# A nanobody interface with an AbiEii/AbiGii family nucleotidyl transferase

The target was a bacterial nucleotidyl transferase of the AbiEii/AbiGii toxin family. Its binding site drew on helices, strands and loops, and offered a mixture of aromatic rings, charged side chains and exposed backbone. No experimental measurements entered this work: the structures and the effects on binding were all computational predictions.

Target sequence: MQEEVLAAFFRRERRFFVTGGAALAGFHLHHRRTADLDLFTTSADLDHADEALRAVAQELGGTIENKETAPTFRRRLVKRGKDRVMVDLVVDHTFQVDPEKQVFGDIRVDPPEEILANKLCALLSRSEIRDLVDVFALERAGYSVEDALPRAKRKDGAVTPGSLAWILSEIEIGDDASVPGDIPVPELRAFLQDLISRLGRLAYPTRSDDA

Starting nanobody: QVQLQESGGGLVQPGGSLRLSCAASGFTFSRSAMYWVRQAPEKGLEWVSTISQRDGITYYKDSVKGRFTVSRDNAKNTLYLQMNSLKPEDAAQYYCAKMTPFFKGSFEDLLSLRYRGQGTQVTVSS

Predicted complex (target, then binder):
């Protein structure tokens, strides 16, 4: 059902792009499952997109339920029989480092480099395990956290290697943690510690040239 | 740590003007998008205006377009909101806030996460 919702939406509203975990899971990495769609825009208002999504629900023979409504964020649940898709419509006024988007059919999708920068910003503000899982998956696919840090700072001036290391050090991954994407808990825990260490070295580099 | 301090609120008659200021520290101000939000009695938080990084693009709630102007002085780490032609419905506690990229939630969730100041009161006399 996610694919049907997405295709029907983009026939009606083209000023949005897919990003976040939905873009990573559905278009780039396929590393975990998600029931959500993250639809972002930097310029469109949400009223037209909300109308488009209502029309999508009708076209698909389903219904739509308003879960949240705010000036720059709307959460809608699209239902058809037993199928459920949570759709987040978001206006994001932050700087877009790579304003070009990848196109898959008629669907515009954020590139992995922008998503990684966004995930580093998200970790600073909310420290969620799923964001850490996405960062891990991006690094395994060849996208460097170190390369993404300057991009993340251009999007959020609070981002520094030190601030990220501090926030990440507050994350505890217990033996019974629910980890998306079938990653063994010890492996994710090891990645977290490695990431903290790498960020710490960037925050306090050794002065080897002063001698 | 992010620190934000609003000032410039007060009592004004309908049709009057006020200029709000927001002093920022603890982050690279010029690399951060900044919001003005407001909360009236018995209402939730409302987004009012955004200014993007540096001297970037501005965005406004429809009901304030043409009356309010957001600006920033990156050398002084200060965000401004010039409010003209004030109406009774503009009366609220006004907050500045630092935008977090990829934020998905209510403004109330955002503001509880320490990216806002204490606010400044704007009262429009009846």
């Amino acid at each position: 059902m996610q694919e049907e919702v997405l295709a029907a939406f983009f026939r009606r509203e083209r000023r949005f792009f897919v990003t976040g975990g939905a873009a990573l899971a559905g278009f780039h990495l396929h590393h975990r499952r998600t029931a959500d769609l993250d639809l972002f825009t930097t310029s469109a208002d949400l009223d037209h997109a909300d109308e488009a999504l209502r029309a999508v629900a009708q076209e698909l023979g389903g219904t739509i339920e308003n879960k949240e409504t705010a000036p720059t964020f709307r959460r809608r649940l699209v239902k058809r029989g037993k199928d459920r898709v949570m759709v987040d419509l978001v206006v994001d006024h932050t700087f877009q480092v790579d304003p070009e988007k990848q196109v898959f059919g008629d669907i515009r999708v954020d590139p992995p480099e922008e998503i990684l920068a966004n995930k580093l910003c998200a970790l600073l503000s909310r420290s969620e395990i799923r964001d850490l899982v996405d960062v891990f998956a991006l690094e395994r696919a060849g996208y460097s956290v170190e390369d993404a840090l300057p991009r993340a700072k251009r999007k959020d001036g609070a981002v520094t290697p030190g601030s990220l290391a501090w926030i990440l050090s507050e994350i505890e991954i217990g033996d019974d943690a629910s980890v998306p994407g079938d990653i063994p808990v010890p492996e994710l825990r090891a990645f977290l510690q490695d990431l903290i260490s790498r960020l710490g070295r960037l925050a306090y580099p050794t002065r080897s040239d002063d001698a | 740590q992010v620190q934000l301090q609003e000032s410039g609120g007060g009592l004004v008659q309908p049709g009057g003007s006020l200029r709000l200021s927001c002093a920022a520290s603890g982050f690279t101000f010029s690399r951060s998008a900044m919001y003005w939000v407001r909360q009236a009695p018995e209402k939730g938080l409302e987004w009012v205006s955004t200014i993007s990084q540096r001297d970037g693009i501005t965005y406004y709630k429809d009901s304030v377009k043409g009356r309010f102007t957001v600006s920033r002085d990156n050398a002084k780490n200060t965000l401004y909101l010039q409010m003209n032609s004030l109406k009774p419905e503009d009366a609220a506690q006004y907050y500045c806030a630092k935008m977090t990229p990829f934020f998905k939630g209510s403004f109330e969730d955002l503001l509880s996460l320490r990216y806002r100041g204490q606010g400044t009161q704007v009262t429009v006399s009846s």

Residues were numbered sequentially along each chain, not by an antibody scheme. Each mutant was made from the current lead, the best nanobody so far, and compared with it.

In the starting model, the nanobody's CDR1 loop lay along target residues K153 to A158, and CDR2 met target T42, H93 and F95. CDR3 reached across target F40 and N118 to the acidic D38 and D88.

## Packing and backbone contacts across the CDR loops

The first mutant combined F27→L in CDR1 with Y59→T in CDR2 and was predicted to impair binding. Binder F27 had rested against target A158, while binder Y59 had covered target H93 and hydrogen-bonded to the backbone of T42. Both mutations exchanged a ring for a smaller side chain, which may have left those surfaces out of reach. The mutant could not be placed reliably, so its contacts were unknown.

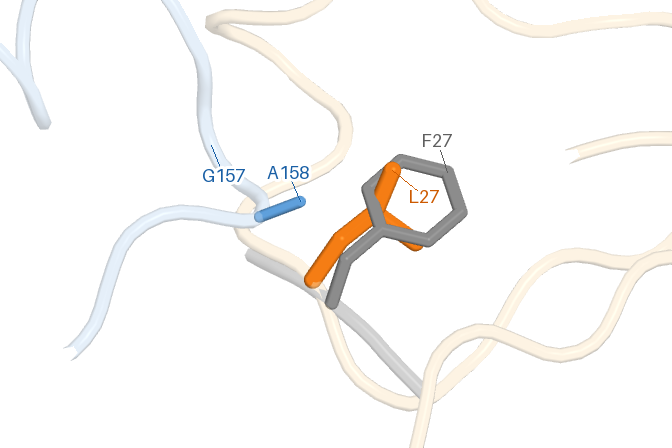
F27→L near target G157 and A158, with the old side chain in gray, the new one in orange and target residues in blue. These views use one predicted model apiece and draw its polar contacts as dashes; a bond that most other predictions lack is treated as absent in the text.

In CDR3, P101→K with F102→H underperformed severely in silico. The binder's proline had sat among target T94, C121, K155 and D156, and its phenylalanine against target T19, G20, F40 and N118. No dependable pose emerged. A long, charged lysine was plausibly a poor substitute for a compact ring that restrains the backbone, and histidine may have fitted less well than phenylalanine, but the effects could not be separated.

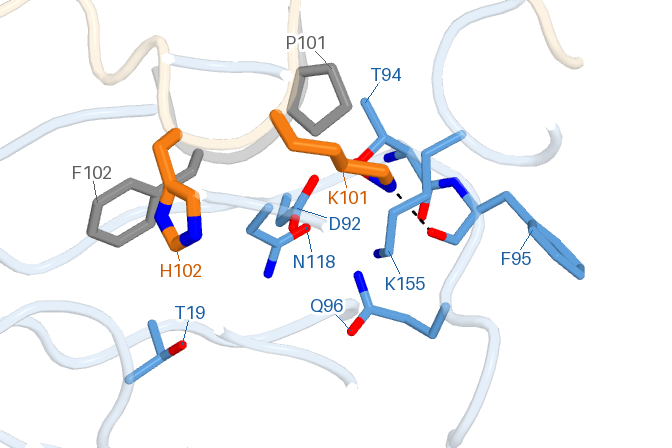
P101→K and F102→H, with target residues including T19, T94, N118 and K155.

The CDR1 pair T28→H and S32→R was predicted to impair binding greatly. Binder T28 had hydrogen-bonded to target K153, and both original residues had bonded to the backbone of target G157. So close an approach to the main chain may have left little room for arginine, although the mutant's placement was too uncertain to confirm this.

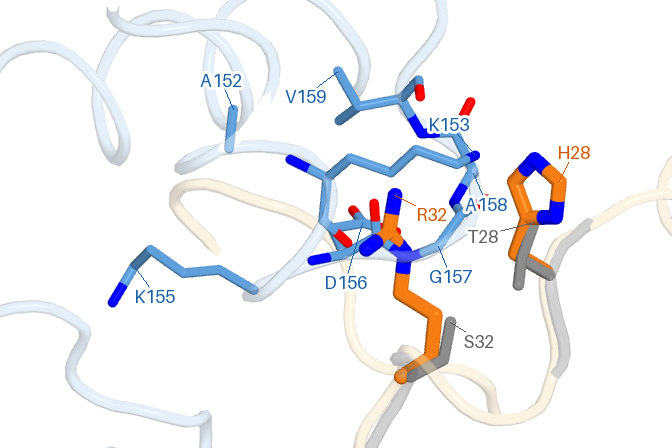
S32→R and T28→H, laid onto the earlier design's pose near target K153, D156, G157 and A158.

A mutant carrying F103→T and G105→R in CDR3 also underperformed by a wide margin in silico. Binder F103 had only grazed target V90, as binder G105 had target E68 and F73. These faint contacts did not explain the result, and no reliable complex was obtained. Loop shape may have mattered, since glycine permits backbone angles that other residues resist.

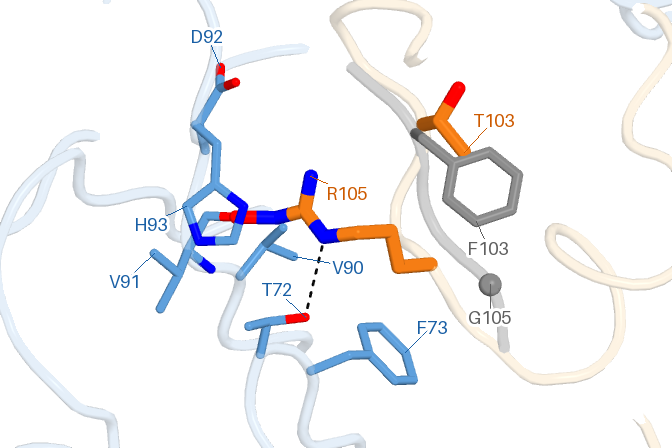
G105→R and F103→T, with target T72, F73 and V90 to H93.

Alanine substitutions in CDR2 and CDR3, Y59→A and P101→A, were predicted to impair binding sharply. They removed the tyrosine ring that had met target H93 and the proline ring near target T94 and C121, and the binding mode became uncertain. Alanine adds neither bulk nor charge, so lost packing or a looser loop seemed likelier than crowding.

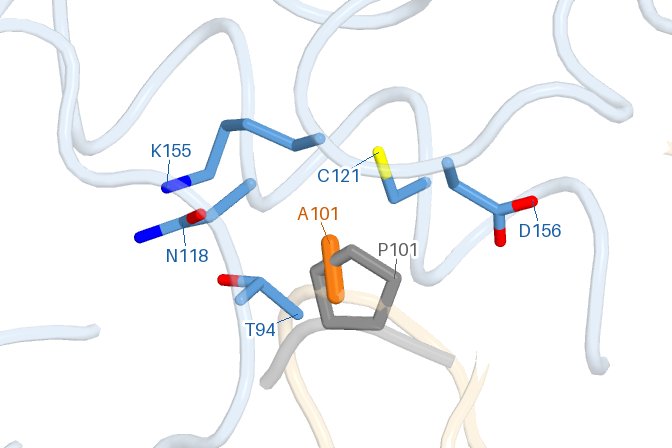
P101→A among target T94, N118, C121, K155 and D156.

With T100→G and L113→G in CDR3, the nanobody heavily underperformed the current lead in silico. Binder T100 had leaned on target S125, which binder L113 had only brushed. The mutant had no well-defined pose. Because little direct contact was at stake, loss of the leucine's support within the nanobody was a possible cause.

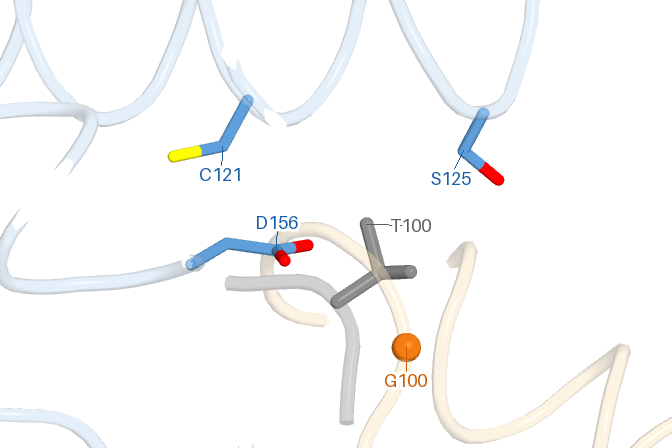
T100→G near target C121, S125 and D156.

Pairing T28→F in CDR1 with Y59→P in CDR2 was predicted to impair binding. Binder F28 lay against target K153 and G157 and kept the main-chain bond to G157, but it lacked threonine's hydrogen bond to K153. Binder P59 still met target H93 but made no bond to the backbone of T42. Packing apparently did not make up for the missing hydroxyl groups.

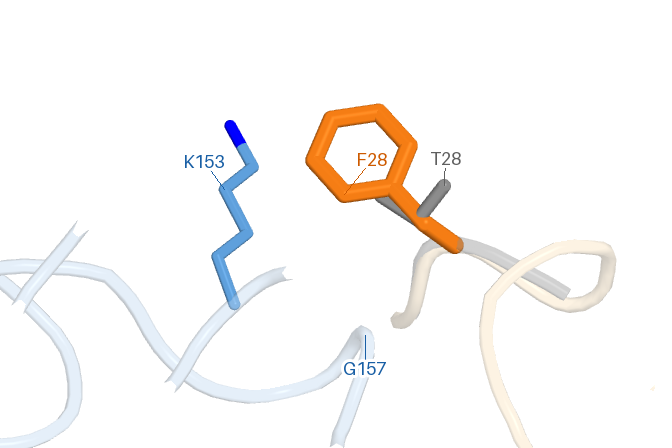
T28→F beside target K153 and G157.

The CDR1 mutations F27→S and A33→Y together underperformed in silico. Serine gave up the phenylalanine's contact with target A158, and the bulky tyrosine only skimmed target F95, whereas alanine had fitted against T94. The pose shifted: binder T28 and S32 lost their bonds to the backbone of target G157, and binder T50 lost its packing against target H93. New CDR3 contacts with target S125, N118 and F73 seemingly did not compensate.

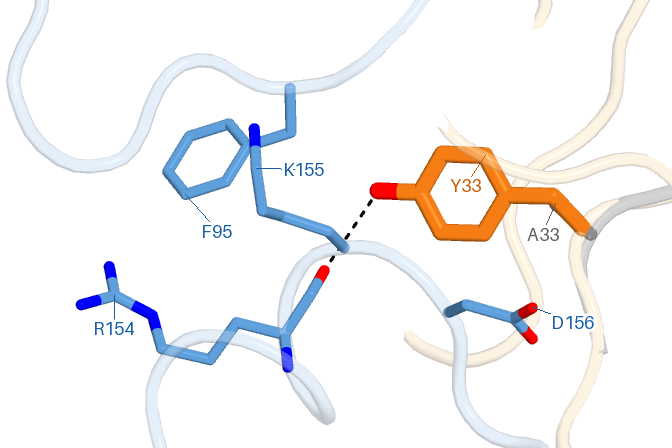
A33→Y near target F95 and R154 to D156, with the old binder laid onto the new pose.

Introducing P101→H and F102→W into CDR3 was predicted to impair binding severely. The original residues had nestled against target T94 and C121, and F40 and N118, respectively. The larger rings may have overfilled these spaces, but no trustworthy pose was available to show it.

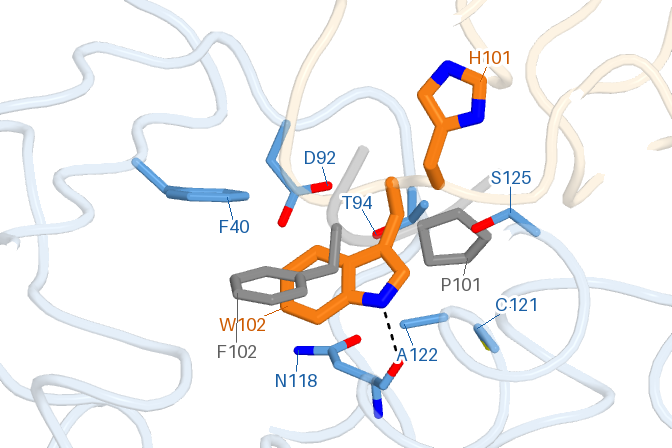
F102→W and P101→H, with target residues including F40, T94, N118 and C121.

## CDR3 along the target's strands

The next mutant carried I57→T in CDR2 and F107→A in CDR3. It was predicted to improve binding and replaced the starting design as the current lead. Binder position 57 had no lasting target contact before or after. At binder position 107, ring packing against target P71 gave way to a backbone hydrogen bond with target E68. Elsewhere, binder Y59 gained packing against target T72 and V91, while binder A33 lost its packing against target T94. Removing the ring may have let the loops settle differently, though a contribution from position 57 could not be excluded.

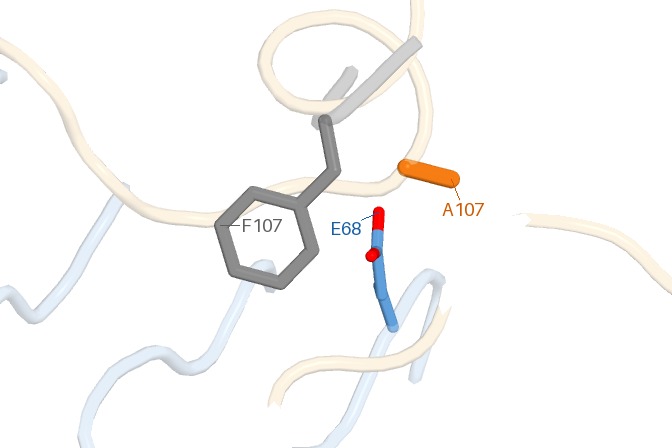
F107→A beside target E68, with the old binder laid onto the new pose.

The CDR3 substitutions K104→Y and R114→Y greatly underperformed the current lead in silico. Binder K104 had formed salt bridges with target D38 and D88 while lying against F40, F73 and V90. Binder R114 had hydrogen-bonded to target S127 and the backbone of L124 and S125. Neutral tyrosine can neither form salt bridges nor match arginine as a hydrogen-bond donor, so either loss could have mattered. The mutant's position on the target remained unresolved.

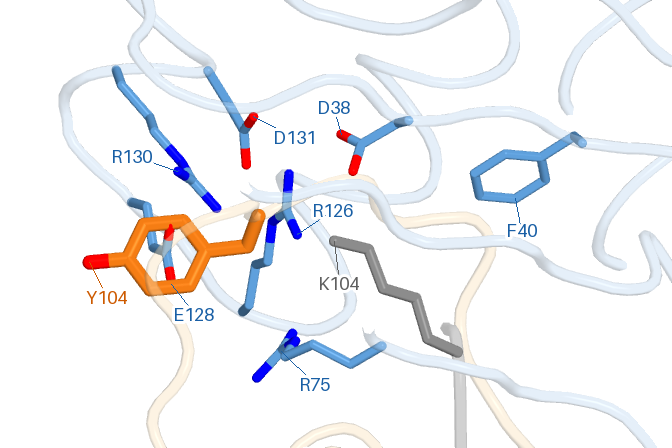
K104→Y, laid onto the earlier design's pose near target D38, F40, R75 and R126.

## The target's H93 loop and the region around E128

A nanobody with Q53→N in CDR2 and M99→T in CDR3 outperformed the current lead in silico and took its place. Binder Q53 had bonded to the backbone of target F95 and R154, and binder M99 had rested on target H93. Both shorter replacements only grazed H93. Binder A33 and Y59 gained packing against target H93 and P71, respectively, but binder T28 lost its bonds to target K153 and G157. These contacts did not explain the improvement.

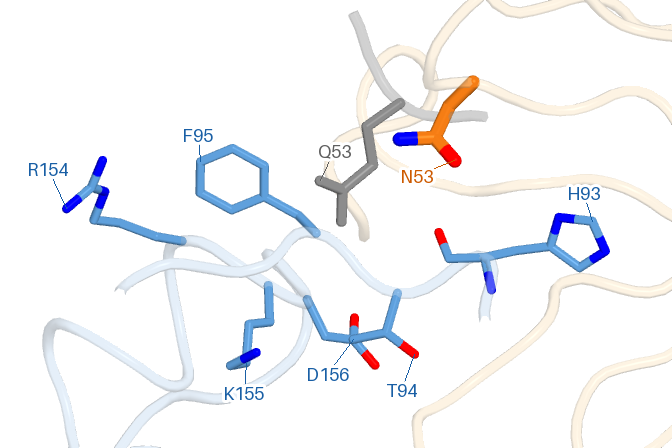
Q53→N near target H93 to F95 and R154 to D156.

Together, T100→G and S112→R in CDR3 were predicted to improve binding, and both were carried forward. Binder S112 had made no persistent contact, whereas R112 formed a salt bridge with target E128 and a main-chain hydrogen bond with S127. Binder G100 kept only a light touch on target T94 and S125. The new charge pair was a plausible source of the gain, although it was not tested alone. Glycine was evidently tolerable here, which cast suspicion on L113→G in the earlier double-glycine mutant.

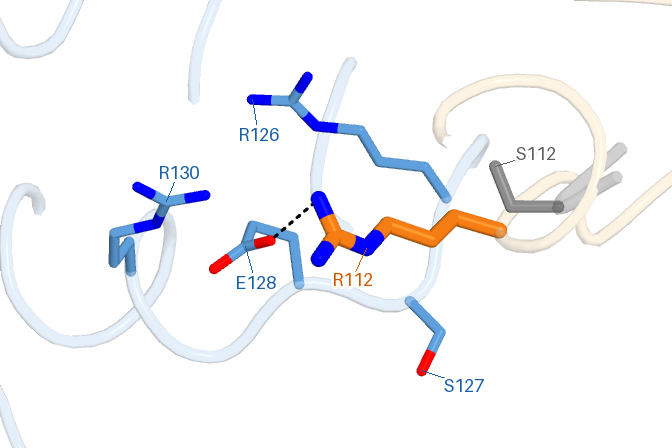
S112→R beside target R126, S127, E128 and R130.

## The surfaces around target N118 and H93

The CDR3 mutant T99→M with F102→Y outperformed its parent in silico and became the current lead. The restored methionine only brushed target D156. Binder Y102 kept the ring's packing against target T19, G20, N118 and K119, exchanged A122 and R126 for F40, and added hydrogen bonds to T19, N118 and the backbone of G20. A hydroxyl-bearing ring appeared to suit this partly polar surface, though methionine may have contributed. Binder Y35 and W47 also gained packing against target H93 and T72, respectively.

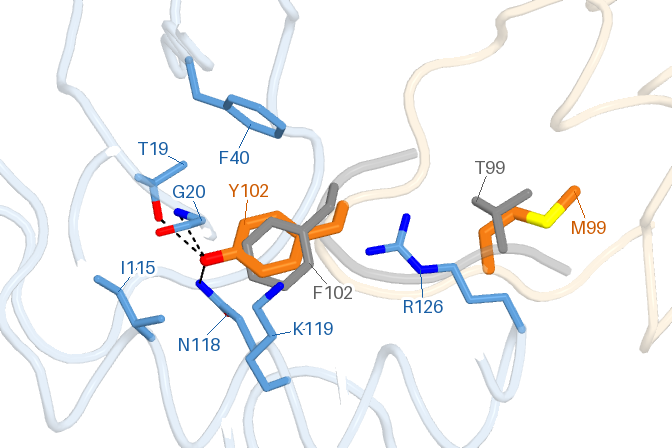
F102→Y and T99→M, with target residues including T19, G20, F40 and N118.

Combining Y59→G in CDR2 with A107→K in CDR3 was predicted to impair binding greatly. Binder Y59 had lain against target A44, V91 and H93, and the backbone of binder A107 had bonded to target E68. Neither replacement held a steady contact, despite lysine's potential to pair with glutamate. Binder T28 and Y35 also lost their bonds to target K153 and H93, suggesting a wider disturbance.

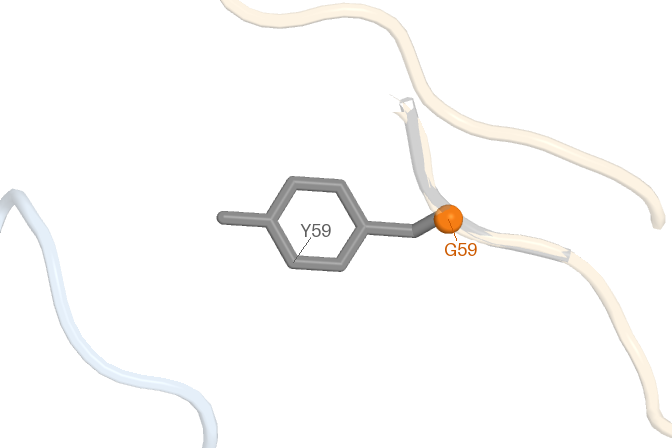
Y59→G, with the old binder laid onto the new pose and no target residue close enough to be drawn.

With S52→W in CDR2 and Y102→T in CDR3, the mutant underperformed heavily in silico. Binder W52 spread across target D92, H93 and T94, where serine had met only H93. Binder T102 still touched target F40 and N118 and gained a backbone bond to D92, but tyrosine's hydrogen bonds were gone. Binder Y35 also lost its hold on target H93, so crowding by tryptophan may have added to the cost.

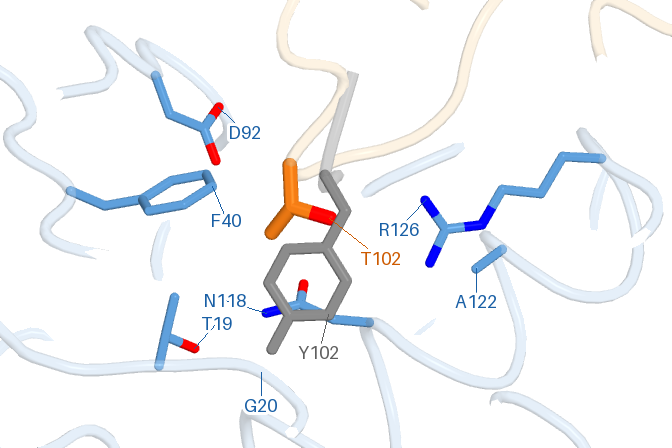
Y102→T among target residues including T19, G20, F40, D92 and N118.

For R31→W in CDR1 with Y102→Q in CDR3, predicted binding was essentially unchanged, and the current lead was kept. Binder W31 preserved arginine's contacts with target R154 and G157 and added packing against K153. Binder Q102 merely skimmed target T19, G20, F40 and N118. A gain at one position may have offset a loss at the other, or the tyrosine may have mattered less than its contacts suggested.

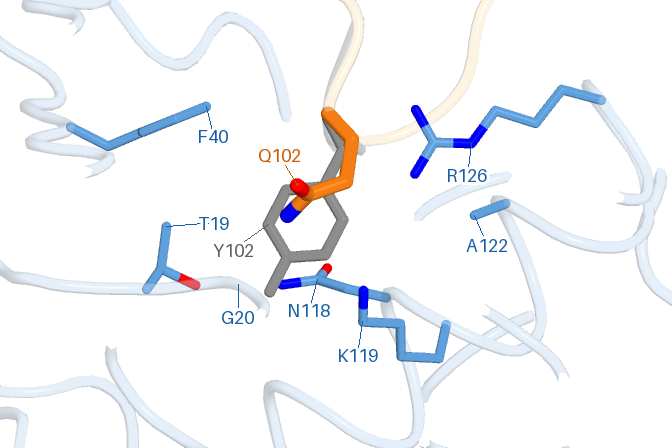
Y102→Q near target T19, G20, F40, N118 and K119.

## The interface as a whole

The best design overall was the lead that emerged from T99→M and F102→Y, and it far outperformed the starting nanobody in silico. It differed from the start by Q53→N, I57→T, T100→G, F102→Y, F107→A and S112→R, and its interface was modelled with confidence.

Final nanobody: QVQLQESGGGLVQPGGSLRLSCAASGFTFSRSAMYWVRQAPEKGLEWVSTISNRDGTTYYKDSVKGRFTVSRDNAKNTLYLQMNSLKPEDAAQYYCAKMGPYFKGSAEDLLRLRYRGQGTQVTVSS

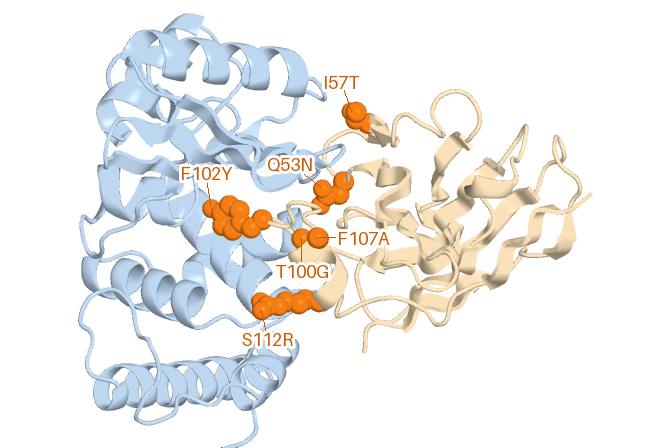
The final complex, with the target in pale blue, the binder in pale orange and side chains that differ from the start as orange spheres.

In CDR3, the predictions favored a compact proline at binder position 101 and a tyrosine at 102 that both packed and hydrogen-bonded near target T19 and N118, although glutamine was tolerated alongside R31→W. They favored positive side chains that reached target acids, with binder K104 at D38 and D88 and binder R112 at E128. The preferred design also had a small residue at binder position 107, whose backbone met target E68, and kept binder R114 bonded to target L124 and S127.

In the other loops, the predictions favored an aromatic binder Y59 against target V91 and H93, binder F27 against target A158, and small hydroxyl-bearing residues at binder positions 28 and 32 beside target K153 and G157. They disfavored mutants that added bulk at binder positions 32, 33, 52, 101 or 105, trimmed binder Y59, F103 or L113, or removed the charges at 104 and 114. Because every mutant changed a pair of residues, each preference at a single position remained an inference.